The target was primosomal replication protein N from Alcaligenaceae, a member of a family that helps bacteria restart stalled DNA replication.

Target sequence: MNRVQLRLLLSEVQPLRYTPAGLSVLDLVLRHQSEVIEAAHPRQLDFELEARAIGEVAEALSRLELGSFIEVEGFLNSTRKDSRRLILHIQRFTVVASNSIIV

Its site was a stretch of strands and adjoining loops. Acidic side chains (Glu12, Asp27, Glu48, Glu50) and basic ones (Arg17, Arg52, Arg80, Arg85) shared this surface with Gln14, Tyr18 and the nonpolar Pro20, Val25, Val29, Ile54 and Ile87. The binder was an antibody Fv, numbered here sequentially along each chain.

Starting design: VH: QVQLVESGPALVKPTQTLTLTCSFSGFSLSTAAVTPSWIRQPPGKALEWLALIYWKDNAAYSSSLKTRLTISKDTSKSQVVLTMTNMDPVDTATYYCARVVFDDEDGYQYFDLWGRGTLVTVSS VL: QPVLTQPPSASGTPGQRVTISCSGSSSIIDYRGVSWYQQVPGTAPKLLIYGDDDRASGVPDRFSGSKSATSASLAISGLQSEDEADYYCAAYGFRGTYGYVFGGGTKLTVL

Backbone model:
């Protein structure tokens, strides 16, 4: 099983690009901030994550303003063959902060 | 036969706008499979990427030059046009038209076909 | 500071193996692959290697590519006099540097 769910801030977005078959591809940088409990201790999390979307999800994400909060679901993979660098593939998302106060 | 040919050569004066045209033959600009691009090379110096344009007309530009560059295309004429404003003697270079292709699986991209290049001289 | 750093020159004798390096940040080297181009003086560049290690059509087996997180290498084995040229690495940047970037080039001399 390879499933990731995160609430993320849209920090950087590259222009849409396309596969040879014409699928839209979007490369992004997302920022995560939260607090978790690990071994009975609070731990602050603050990191950036490279992400990619394809198809309709890519097109929808490309229309968002930078600084938008989104909840994403996807999977991790290497950026390419034999790389240790990970990228989040976003399969779906929802906008959290478009018309509401985030708590 | 698949071919790219740049317009020119050109002689421009400082502050003038450069316009270069690349003519493509042997393949269509209406397909996502290929993406036109411009690269330049000052005499005796390294290659410098300038811009590319996708079949849907969205473009990417060199971050250092993006305020001076515009790339556009006319698919019906199989032509791609680069415009560069406010030319300076340091912009004297050979300008290449090239084709970017993409690997489906890994998203790799590379310049698989290059034009012969055209000399642009900016004289004071 | 160049985004992709190559040695300005390299040399070898016929039959030797020569390696040309290309160094940069992982956001560039380890993003959308490194490609290598050969440019004989007075001519347009020609694709040698794409996707780090794949040879372009018609490129002999003696050309090979490899990479790590922050470095790529072009190796030429069985060096021949016609290999005398300039060699450029290129990659597409993600963070800090957007778009295609070329290395400064390496002039290879065959002695």
């Amino acid at each position: 099983m390879n499933r990731v769910q995160l609430r993320l801030l849209l920090s950087e977005v590259q222009p849409l690009r396309y596969t040879p078959a014409g699928l839209s591809v979007l490369d992004l940088v997302l920022r995560h901030q939260s607090e978790v409990i690990e071994a009975a201790h609070p731990r602050q999390l603050d990191f950036e994550l490279e992400a990619r979307a394809i198809g309709e999800v890519a097109e929808a994400l490309s229309r968002l303003e930078l600084g938008s909060f989104i909840e994403v679901e996807g999977f991790l993979n290497s950026t390419r063959k034999d790389s240790r660098r990970l990228i989040l593939h976003i399969q779906r998302f929802t906008v959290v902060a478009s018309n509401s106060i985030i708590v | 036969q698949v071919q790219l040919v740049e317009s020119g050569p050109a002689l421009v004066k400082p502050t003038q706008t450069l316009t270069l045209t690349c003519s493509f033959s042997g393949f269509s600009l209406s397909t996502a499979a290929v993406t036109p691009s411009w690269i330049r090379q000052p005499p005796g110096k390294a290659l410098e990427w300038l811009a590319l344009i996708y079949w849907k007309d969205n473009a990417a530009y060199s971050s250092s030059l993006k305020t001076r560059l515009t790339i556009s295309k006319d698919t019906s004429k199989s032509q791609v046009v680069l415009t560069m404003t406010n030319m300076d003697p340091v912009d004297t270079a050979t300008y290449y038209c090239a084709r970017v292709v993409f690997d489906d699986e890994d998203g790799y991209q590379y310049f698989d076909l290059w034009g012969r290049g055209t000399l642009v001289t900016v004289s004071s | 500071q160049p985004v992709l750093t190559q040695p300005p020159s390299a040399s070898g004798t016929p039959g030797q193996r020569v390696t040309i390096s290309c160094s940069g940040s992982s956001s560039i080297i380890d993003y959308r692959g490194v490609s290598w181009y050969q440019q004989v003086p007075g001519t347009a560049p020609k694709l040698l290697i794409y996707g780090d290690d794949d040879r372009a059509s018609g490129v002999p087996d003696r050309f090979s590519g490899s990479k790590s997180a922050t470095s790529a290498s072009l190796a030429i084995s069985g060096l021949q006099s016609e290999d005398e040229a300039d060699y450029y690495c290129a990659a597409y940047g993600f963070r800090g540097t957007y778009g295609y970037v070329f290395g400064g080039g390496t002039k290879l001399t065959v002695l």

Every structure and outcome below came from computational prediction, and none from an assay.

## Candidate 1

Heavy-chain Y54H with light-chain G33W and R95M was expected to hurt. In the starting design, heavy-chain Tyr54 lay against target Arg17 and Tyr18, light-chain Gly33 grazed target Arg80, and light-chain Arg95 formed salt bridges with target Glu12 and Glu48. The altered antibody could not be placed reliably, so its contacts offered no explanation, and no single replacement could be blamed. The starting design remained the current lead.

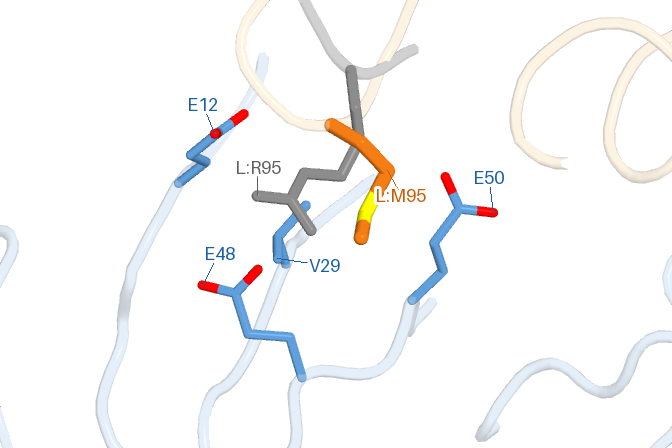
Light-chain R95M is shown with the old side chain in gray, the new one in orange, and target Glu12, Val29, Glu48 and Glu50 in blue. Throughout, dashed lines are the polar contacts of just the one model drawn; only those that persist from model to model count as bonds in the text.

## Candidate 2

Heavy-chain G107Y and Q109E, together with light-chain R32Y, were expected to help, and this design became the current lead. Light-chain Arg32 had held a positive charge beside target Arg17; tyrosine kept the packing without that charge and hydrogen-bonded to target Asp27. Both heavy-chain positions, in CDR-H3, had scarcely reached Arg17. Now Glu109 formed a salt bridge with it, while Tyr107 made a backbone hydrogen bond to it and covered target Val25, Arg52 and Ile54.

Better charge matching and fuller packing probably outweighed the losses, which included the salt bridge from light-chain Asp30 to target Arg80. The credit belonged to the replacements as a group.

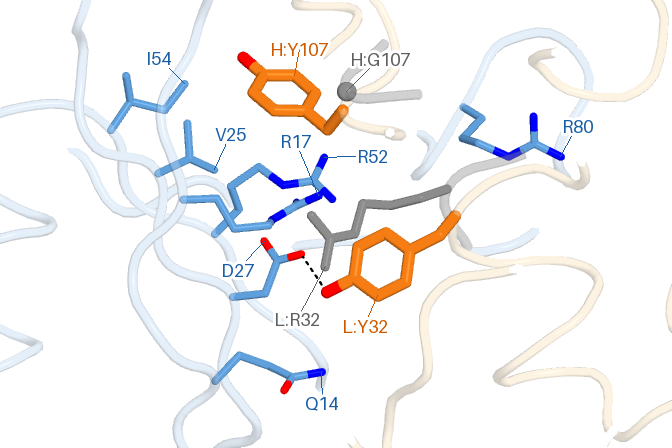
Light-chain R32Y and heavy-chain G107Y are shown with target Arg17, Val25, Asp27, Arg52 and Ile54.

## Candidate 3

On its own, heavy-chain Y54T was expected to hurt and was not kept. The CDR-H2 tyrosine had rested against target Arg17 and Tyr18, whereas threonine reached only Tyr18. Nearby, heavy-chain Asn58 lost its packing against that same target tyrosine. A short, branched side chain apparently could not supply the broad surface of the ring.

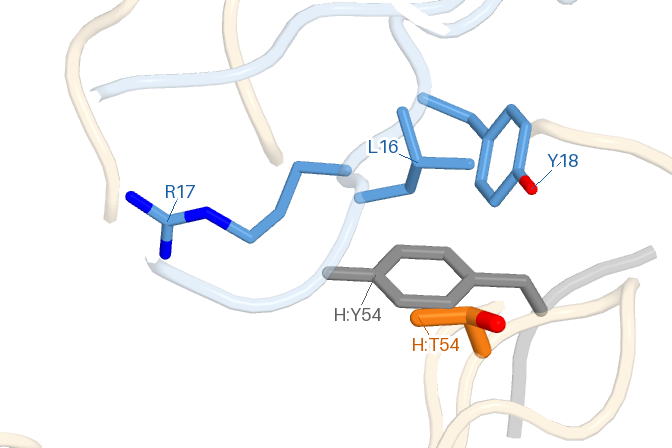
Heavy-chain Y54T is shown beside target Leu16, Arg17 and Tyr18.

## Candidate 4

The light-chain replacement Y31F was expected to help, and it joined the current lead. In CDR-L1, either ring nestled among target Glu50, Thr79, Arg85 and Ile87, but Phe31 added a backbone hydrogen bond to target Arg80. Its light-chain neighbor Asp30 also gained a backbone hydrogen bond to Arg80 and a salt bridge with Arg85. Removing the hydroxyl may have let the loop settle more closely while preserving the aromatic packing.

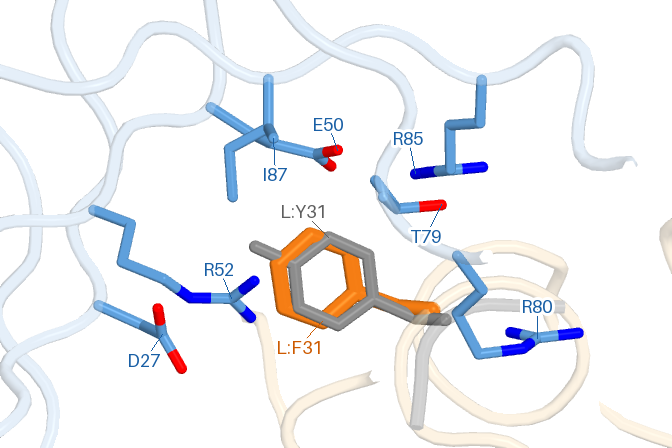
Light-chain Y31F is shown among target Glu50, Thr79, Arg80, Arg85 and Ile87.

## Candidate 5

Little change was expected from heavy-chain W55Y, and the current lead stood. Tryptophan in CDR-H2 had lain over target Gly22. Tyrosine kept that contact, hydrogen-bonded to the glycine's backbone and also reached target Tyr18. The additions brought no clear advantage, suggesting that either aromatic ring served here.

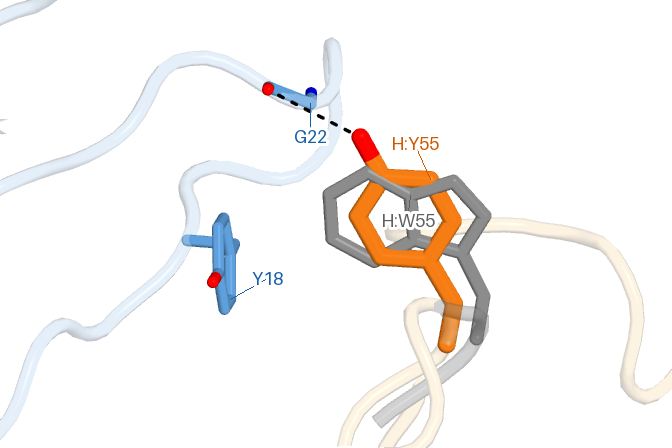
Heavy-chain W55Y is shown next to target Tyr18 and Gly22.

## Candidate 6

Light-chain S26P, S27A and R95T were together expected to hurt badly and were dropped. Positions 26 and 27 only brushed target Arg85, before and after. Arg95 in CDR-L3, however, had formed salt bridges with target Glu48 and Glu50, made a backbone hydrogen bond to Glu12 and leaned on Val29. Threonine retained only glancing contact. Losing a long cation at this acidic patch was the likeliest cause, although proline might also have disturbed CDR-L1.

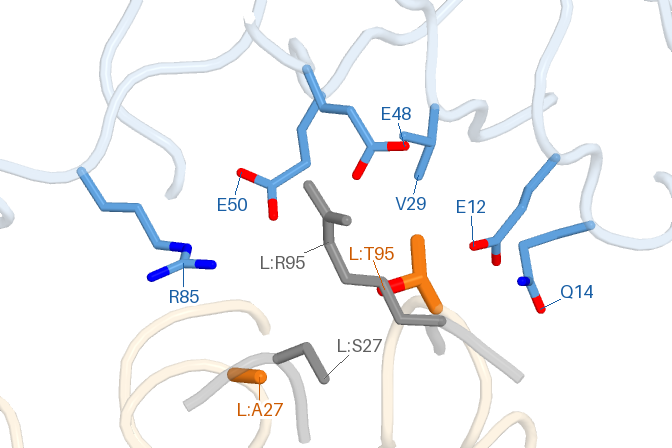
Light-chain R95T and S27A are shown with target Glu12, Val29, Glu48, Glu50 and Arg85.

## Candidate 7

Combining heavy-chain A33G with light-chain Y92R and F94P was expected to hurt, so the current lead was retained. Light-chain Phe94 had spread across target Gln14, Asp27, Val29 and Glu50, while proline made no lasting contact. Heavy-chain Gly33 lacked the methyl group that had met target Pro20, and light-chain Arg92 put a like charge near target Arg17, where tyrosine had packed. Each was a plausible liability, but this candidate could not separate them.

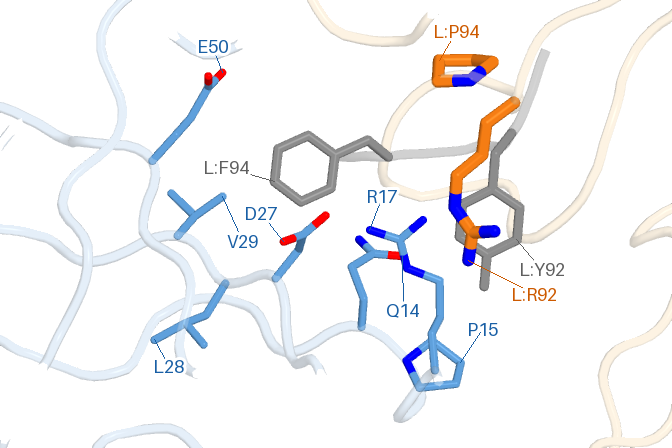
Light-chain F94P and Y92R are shown with target Gln14, Arg17, Asp27, Val29 and Glu50.

## Candidate 8

Heavy-chain F102L was expected to hurt and was set aside. The CDR-H3 phenylalanine had run along the target from Arg17 through Pro20. Leucine reached target Val25 but gave up Pro20, which also lost its packing with heavy-chain Ala33. Heavy-chain Asn58 let go of target Tyr18 as well. Hydrophobicity alone seemed insufficient, and the flat ring probably fitted this segment better.

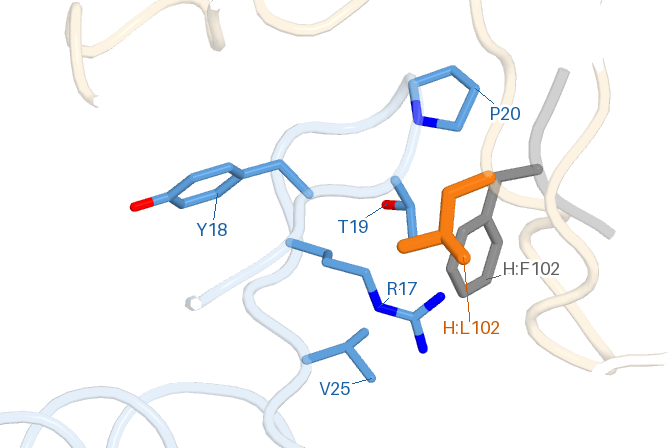
Heavy-chain F102L is shown against target Arg17, Tyr18, Thr19, Pro20 and Val25.

## Candidate 9

Light-chain T97Y was expected neither to help nor to hurt, and it was not adopted. Threonine and tyrosine alike only skimmed target Gln14. The larger side chain apparently found no useful surface from this position in CDR-L3.

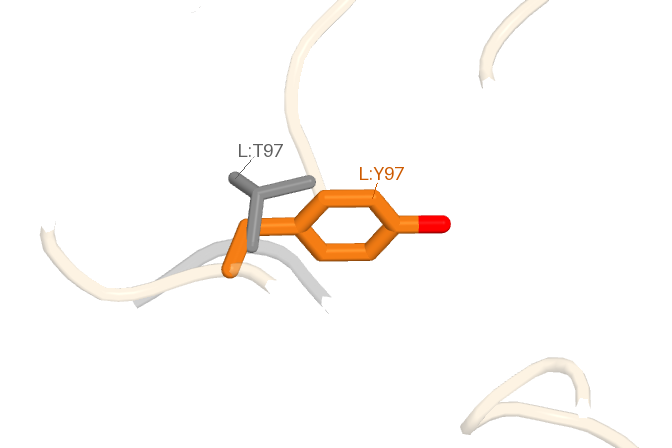
Light-chain T97Y is shown, with no target residue near enough to be drawn.

## Candidate 10

The single light-chain replacement Y32K was expected to hurt severely, and tyrosine stayed. Tyr32 had packed against target Arg17 and Asp27 and hydrogen-bonded to the latter. Lysine formed a salt bridge with Asp27, but it also returned a positive charge to the vicinity of Arg17, as the original arginine had. The salt bridge probably could not repay both that repulsion and the loss of the ring.

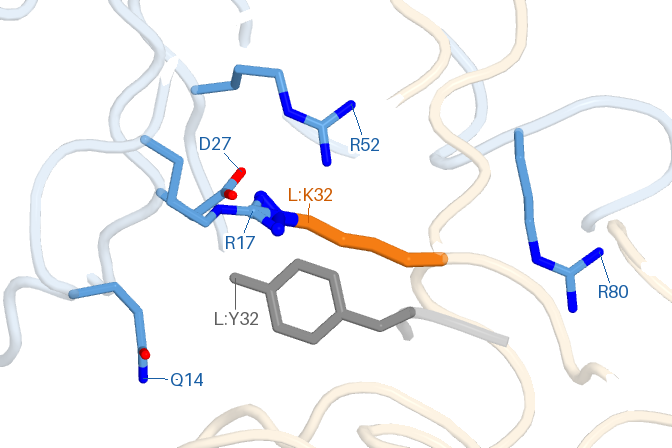
Light-chain Y32K is shown among target Gln14, Arg17, Asp27, Arg52 and Arg80.

## Candidate 11

Heavy-chain Y54K with light-chain S27L and F94G was expected to hurt greatly, and none was carried forward. Heavy-chain Lys54 still lay against target Tyr18, and light-chain position 27 stayed peripheral. Light-chain Gly94 surrendered the phenylalanine's broad footprint, keeping just a faint touch on target Gln14, while light-chain Tyr32 and Tyr92 lost their packing against target Arg17. The missing ring at position 94 was again a suspect, though its effect was not isolated.

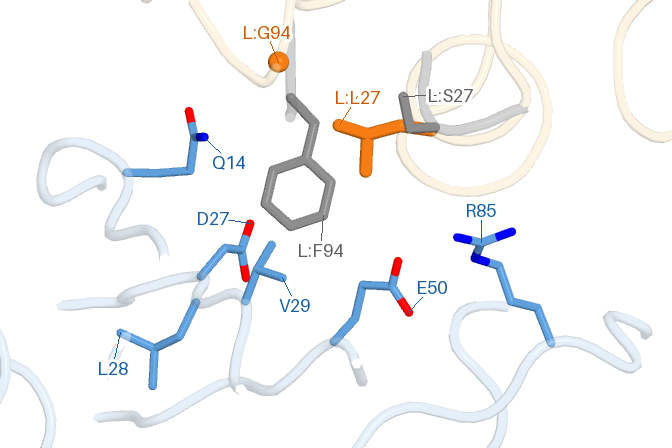
Light-chain F94G and S27L are shown with target Gln14, Asp27, Val29, Glu50 and Arg85.

## Candidate 12

Together, heavy-chain Y107R and light-chain D30N and F94Y were expected to hurt badly, leaving the current lead unchanged. Heavy-chain Arg107 left target Val25 and Ile54 and sat near the like-charged Arg52, although it found hydrogen bonds to target His89 and the backbone of Ser78 and Thr79. Light-chain Asn30 lost the aspartate's salt bridge with target Arg85, and light-chain Tyr94 kept most of the phenylalanine's contacts. Poorer charge matching was a reasonable explanation for the combined result.

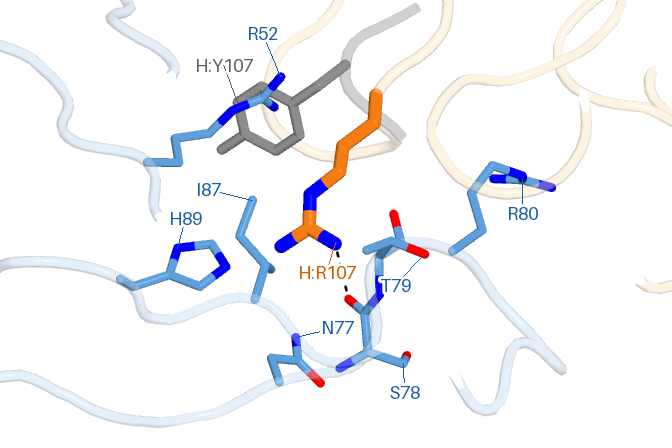
Heavy-chain Y107R is shown near target Arg52, Ser78, Thr79 and His89.

## Candidate 13

Heavy-chain D106N and E109R with light-chain Y32F were expected to hurt severely and were discarded. Heavy-chain Arg109 paired with target Asp27, but it replaced the glutamate's attraction to target Arg17 with a like charge. Heavy-chain Asn106 largely released target Arg80 and Lys81, and light-chain Phe32 lost both the hydrogen bond to Asp27 and the packing against Arg17. The charge reversal echoed light-chain Y32K and may have dominated, but all three replacements could have contributed.

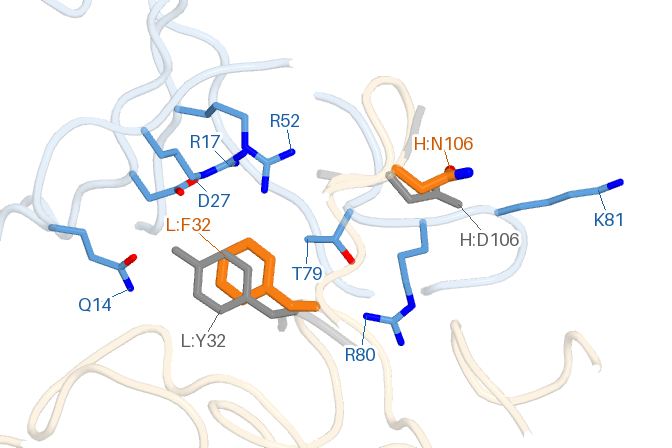
Light-chain Y32F and heavy-chain D106N are shown with target Arg17, Asp27, Arg80 and Lys81.

## Candidate 14

Tried alone, light-chain Y92R was expected to make little difference, and the current lead kept its tyrosine. Arginine still packed against target Arg17 despite their shared charge, and the contacts did not explain why a cation was tolerated here. The result suggested that the setback in candidate 7 owed more to light-chain F94P, heavy-chain A33G or the combination.

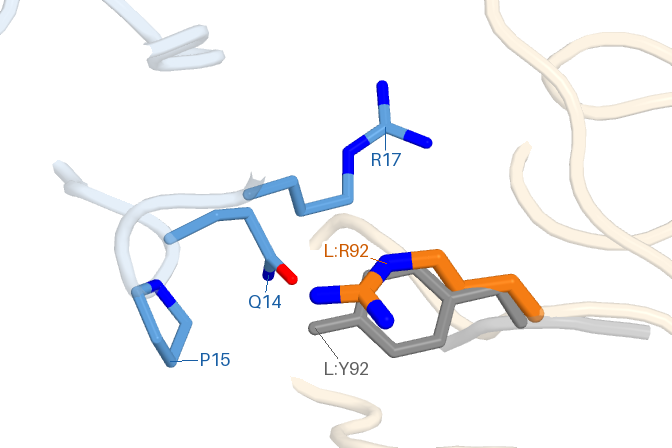
Light-chain Y92R is shown beside target Gln14, Pro15 and Arg17.

## Candidate 15

Heavy-chain W55Y and F111I with light-chain G93V were expected to help, and all three entered the current lead. Heavy-chain Tyr55 added target Tyr18 to the existing Gly22 contact, while heavy-chain position 111 had no persistent contact with either side chain. Light-chain Val93 lost the glycine's backbone hydrogen bond to target Gln14, but adjacent Phe94 gained one, and light-chain Arg95 gained a salt bridge with target Glu12.

Because W55Y alone had been neutral, the benefit may have arisen indirectly, with one or both of the other replacements adjusting the loops.

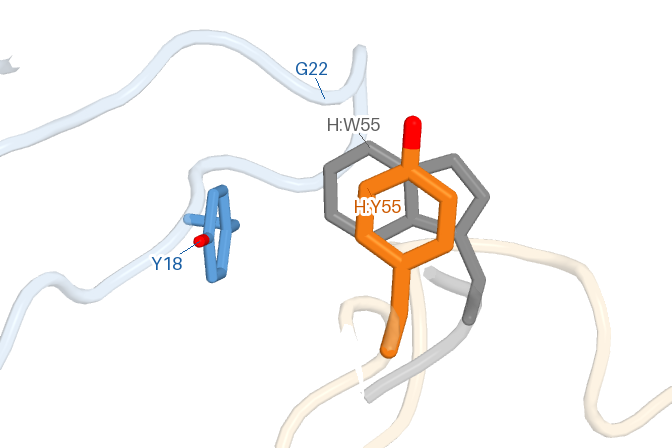
Heavy-chain W55Y is shown with target Tyr18 and Gly22.

## Candidate 16

Light-chain Y32Q was expected to hurt and was not retained. Glutamine only grazed target Arg17, Asp27 and Arg80, losing the tyrosine's packing and its hydrogen bond to Asp27. Light-chain Tyr98 also lost its packing against target Gln14 and Arg17. Since glutamine is neutral, avoiding positive charge seemed to be only part of the tyrosine's value, and filling the space probably mattered too.

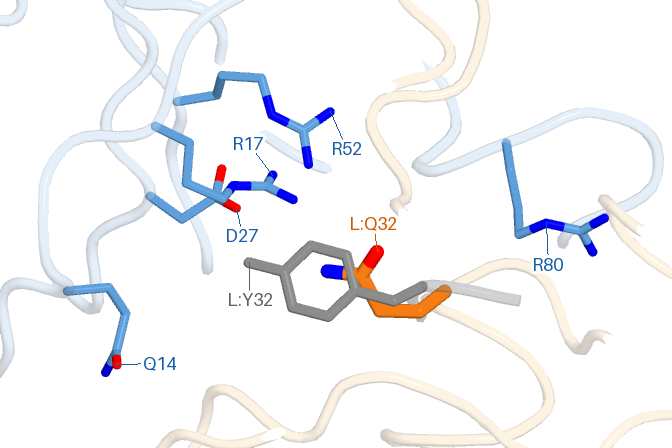
Light-chain Y32Q is shown among target Gln14, Arg17, Asp27, Arg52 and Arg80.

## Candidate 17

By itself, heavy-chain Y107R was expected to hurt, so the current lead stood. The backbone hydrogen bond to target Arg17 survived, but packing against target Val25 and Ile54 disappeared, and the new positive charge lay beside target Arg52. Neighboring heavy-chain Asp106 also lost its hold on target Arg80 and Lys81. A neutral ring apparently suited this partly nonpolar, partly basic surface better than a flexible cation.

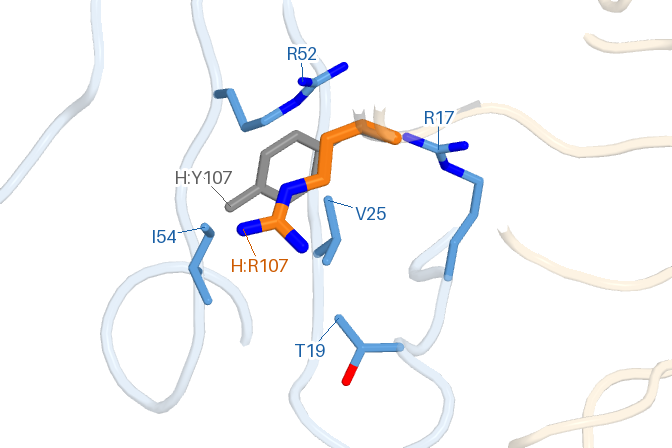
Heavy-chain Y107R is shown with target Arg17, Thr19, Val25, Arg52 and Ile54.

## The resulting design

Candidate 15 was the best overall, with a confidently modelled interface that was predicted to be far better than the starting one. It carried heavy-chain W55Y, G107Y, Q109E and F111I, and light-chain Y31F, R32Y and G93V.

Final design: VH: QVQLVESGPALVKPTQTLTLTCSFSGFSLSTAAVTPSWIRQPPGKALEWLALIYYKDNAAYSSSLKTRLTISKDTSKSQVVLTMTNMDPVDTATYYCARVVFDDEDYYEYIDLWGRGTLVTVSS VL: QPVLTQPPSASGTPGQRVTISCSGSSSIIDFYGVSWYQQVPGTAPKLLIYGDDDRASGVPDRFSGSKSATSASLAISGLQSEDEADYYCAAYVFRGTYGYVFGGGTKLTVL

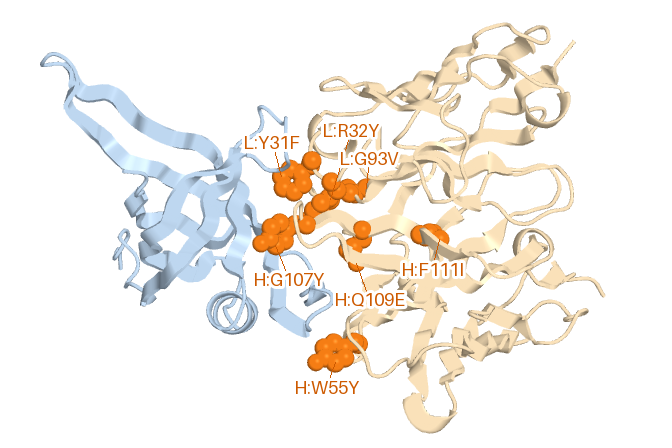
The whole final complex is shown with the target in pale blue, the binder in pale orange, and the side chains that differ from the start as orange spheres.

## What the predictions favored

The predictions favored surrounding target Arg17 with aromatic rings and a complementary acid: light-chain Tyr32 and heavy-chain Tyr54, Phe102, Tyr107 and Glu109. Single replacements supported each of those rings, whereas the case for the glutamate rested on combinations. Tyrosine suited light-chain position 32 especially well, probably because it could pack against Arg17 while hydrogen-bonding to target Asp27.

Elsewhere, phenylalanine was preferred to tyrosine at light-chain position 31. Combined replacements pointed, less firmly, to an aromatic ring at light-chain 94 over target Val29, and to arginine at light-chain 95 facing the acidic patch of target Glu12, Glu48 and Glu50. Heavy-chain 55 and light-chain 92 and 97 tolerated the alternatives tried.

The predictions disfavored trading the central rings for smaller or more flexible side chains. They also disfavored positive charge at light-chain 32, heavy-chain 107 and probably heavy-chain 109, where it lay beside a target arginine, even when a salt bridge to target Asp27 was on offer.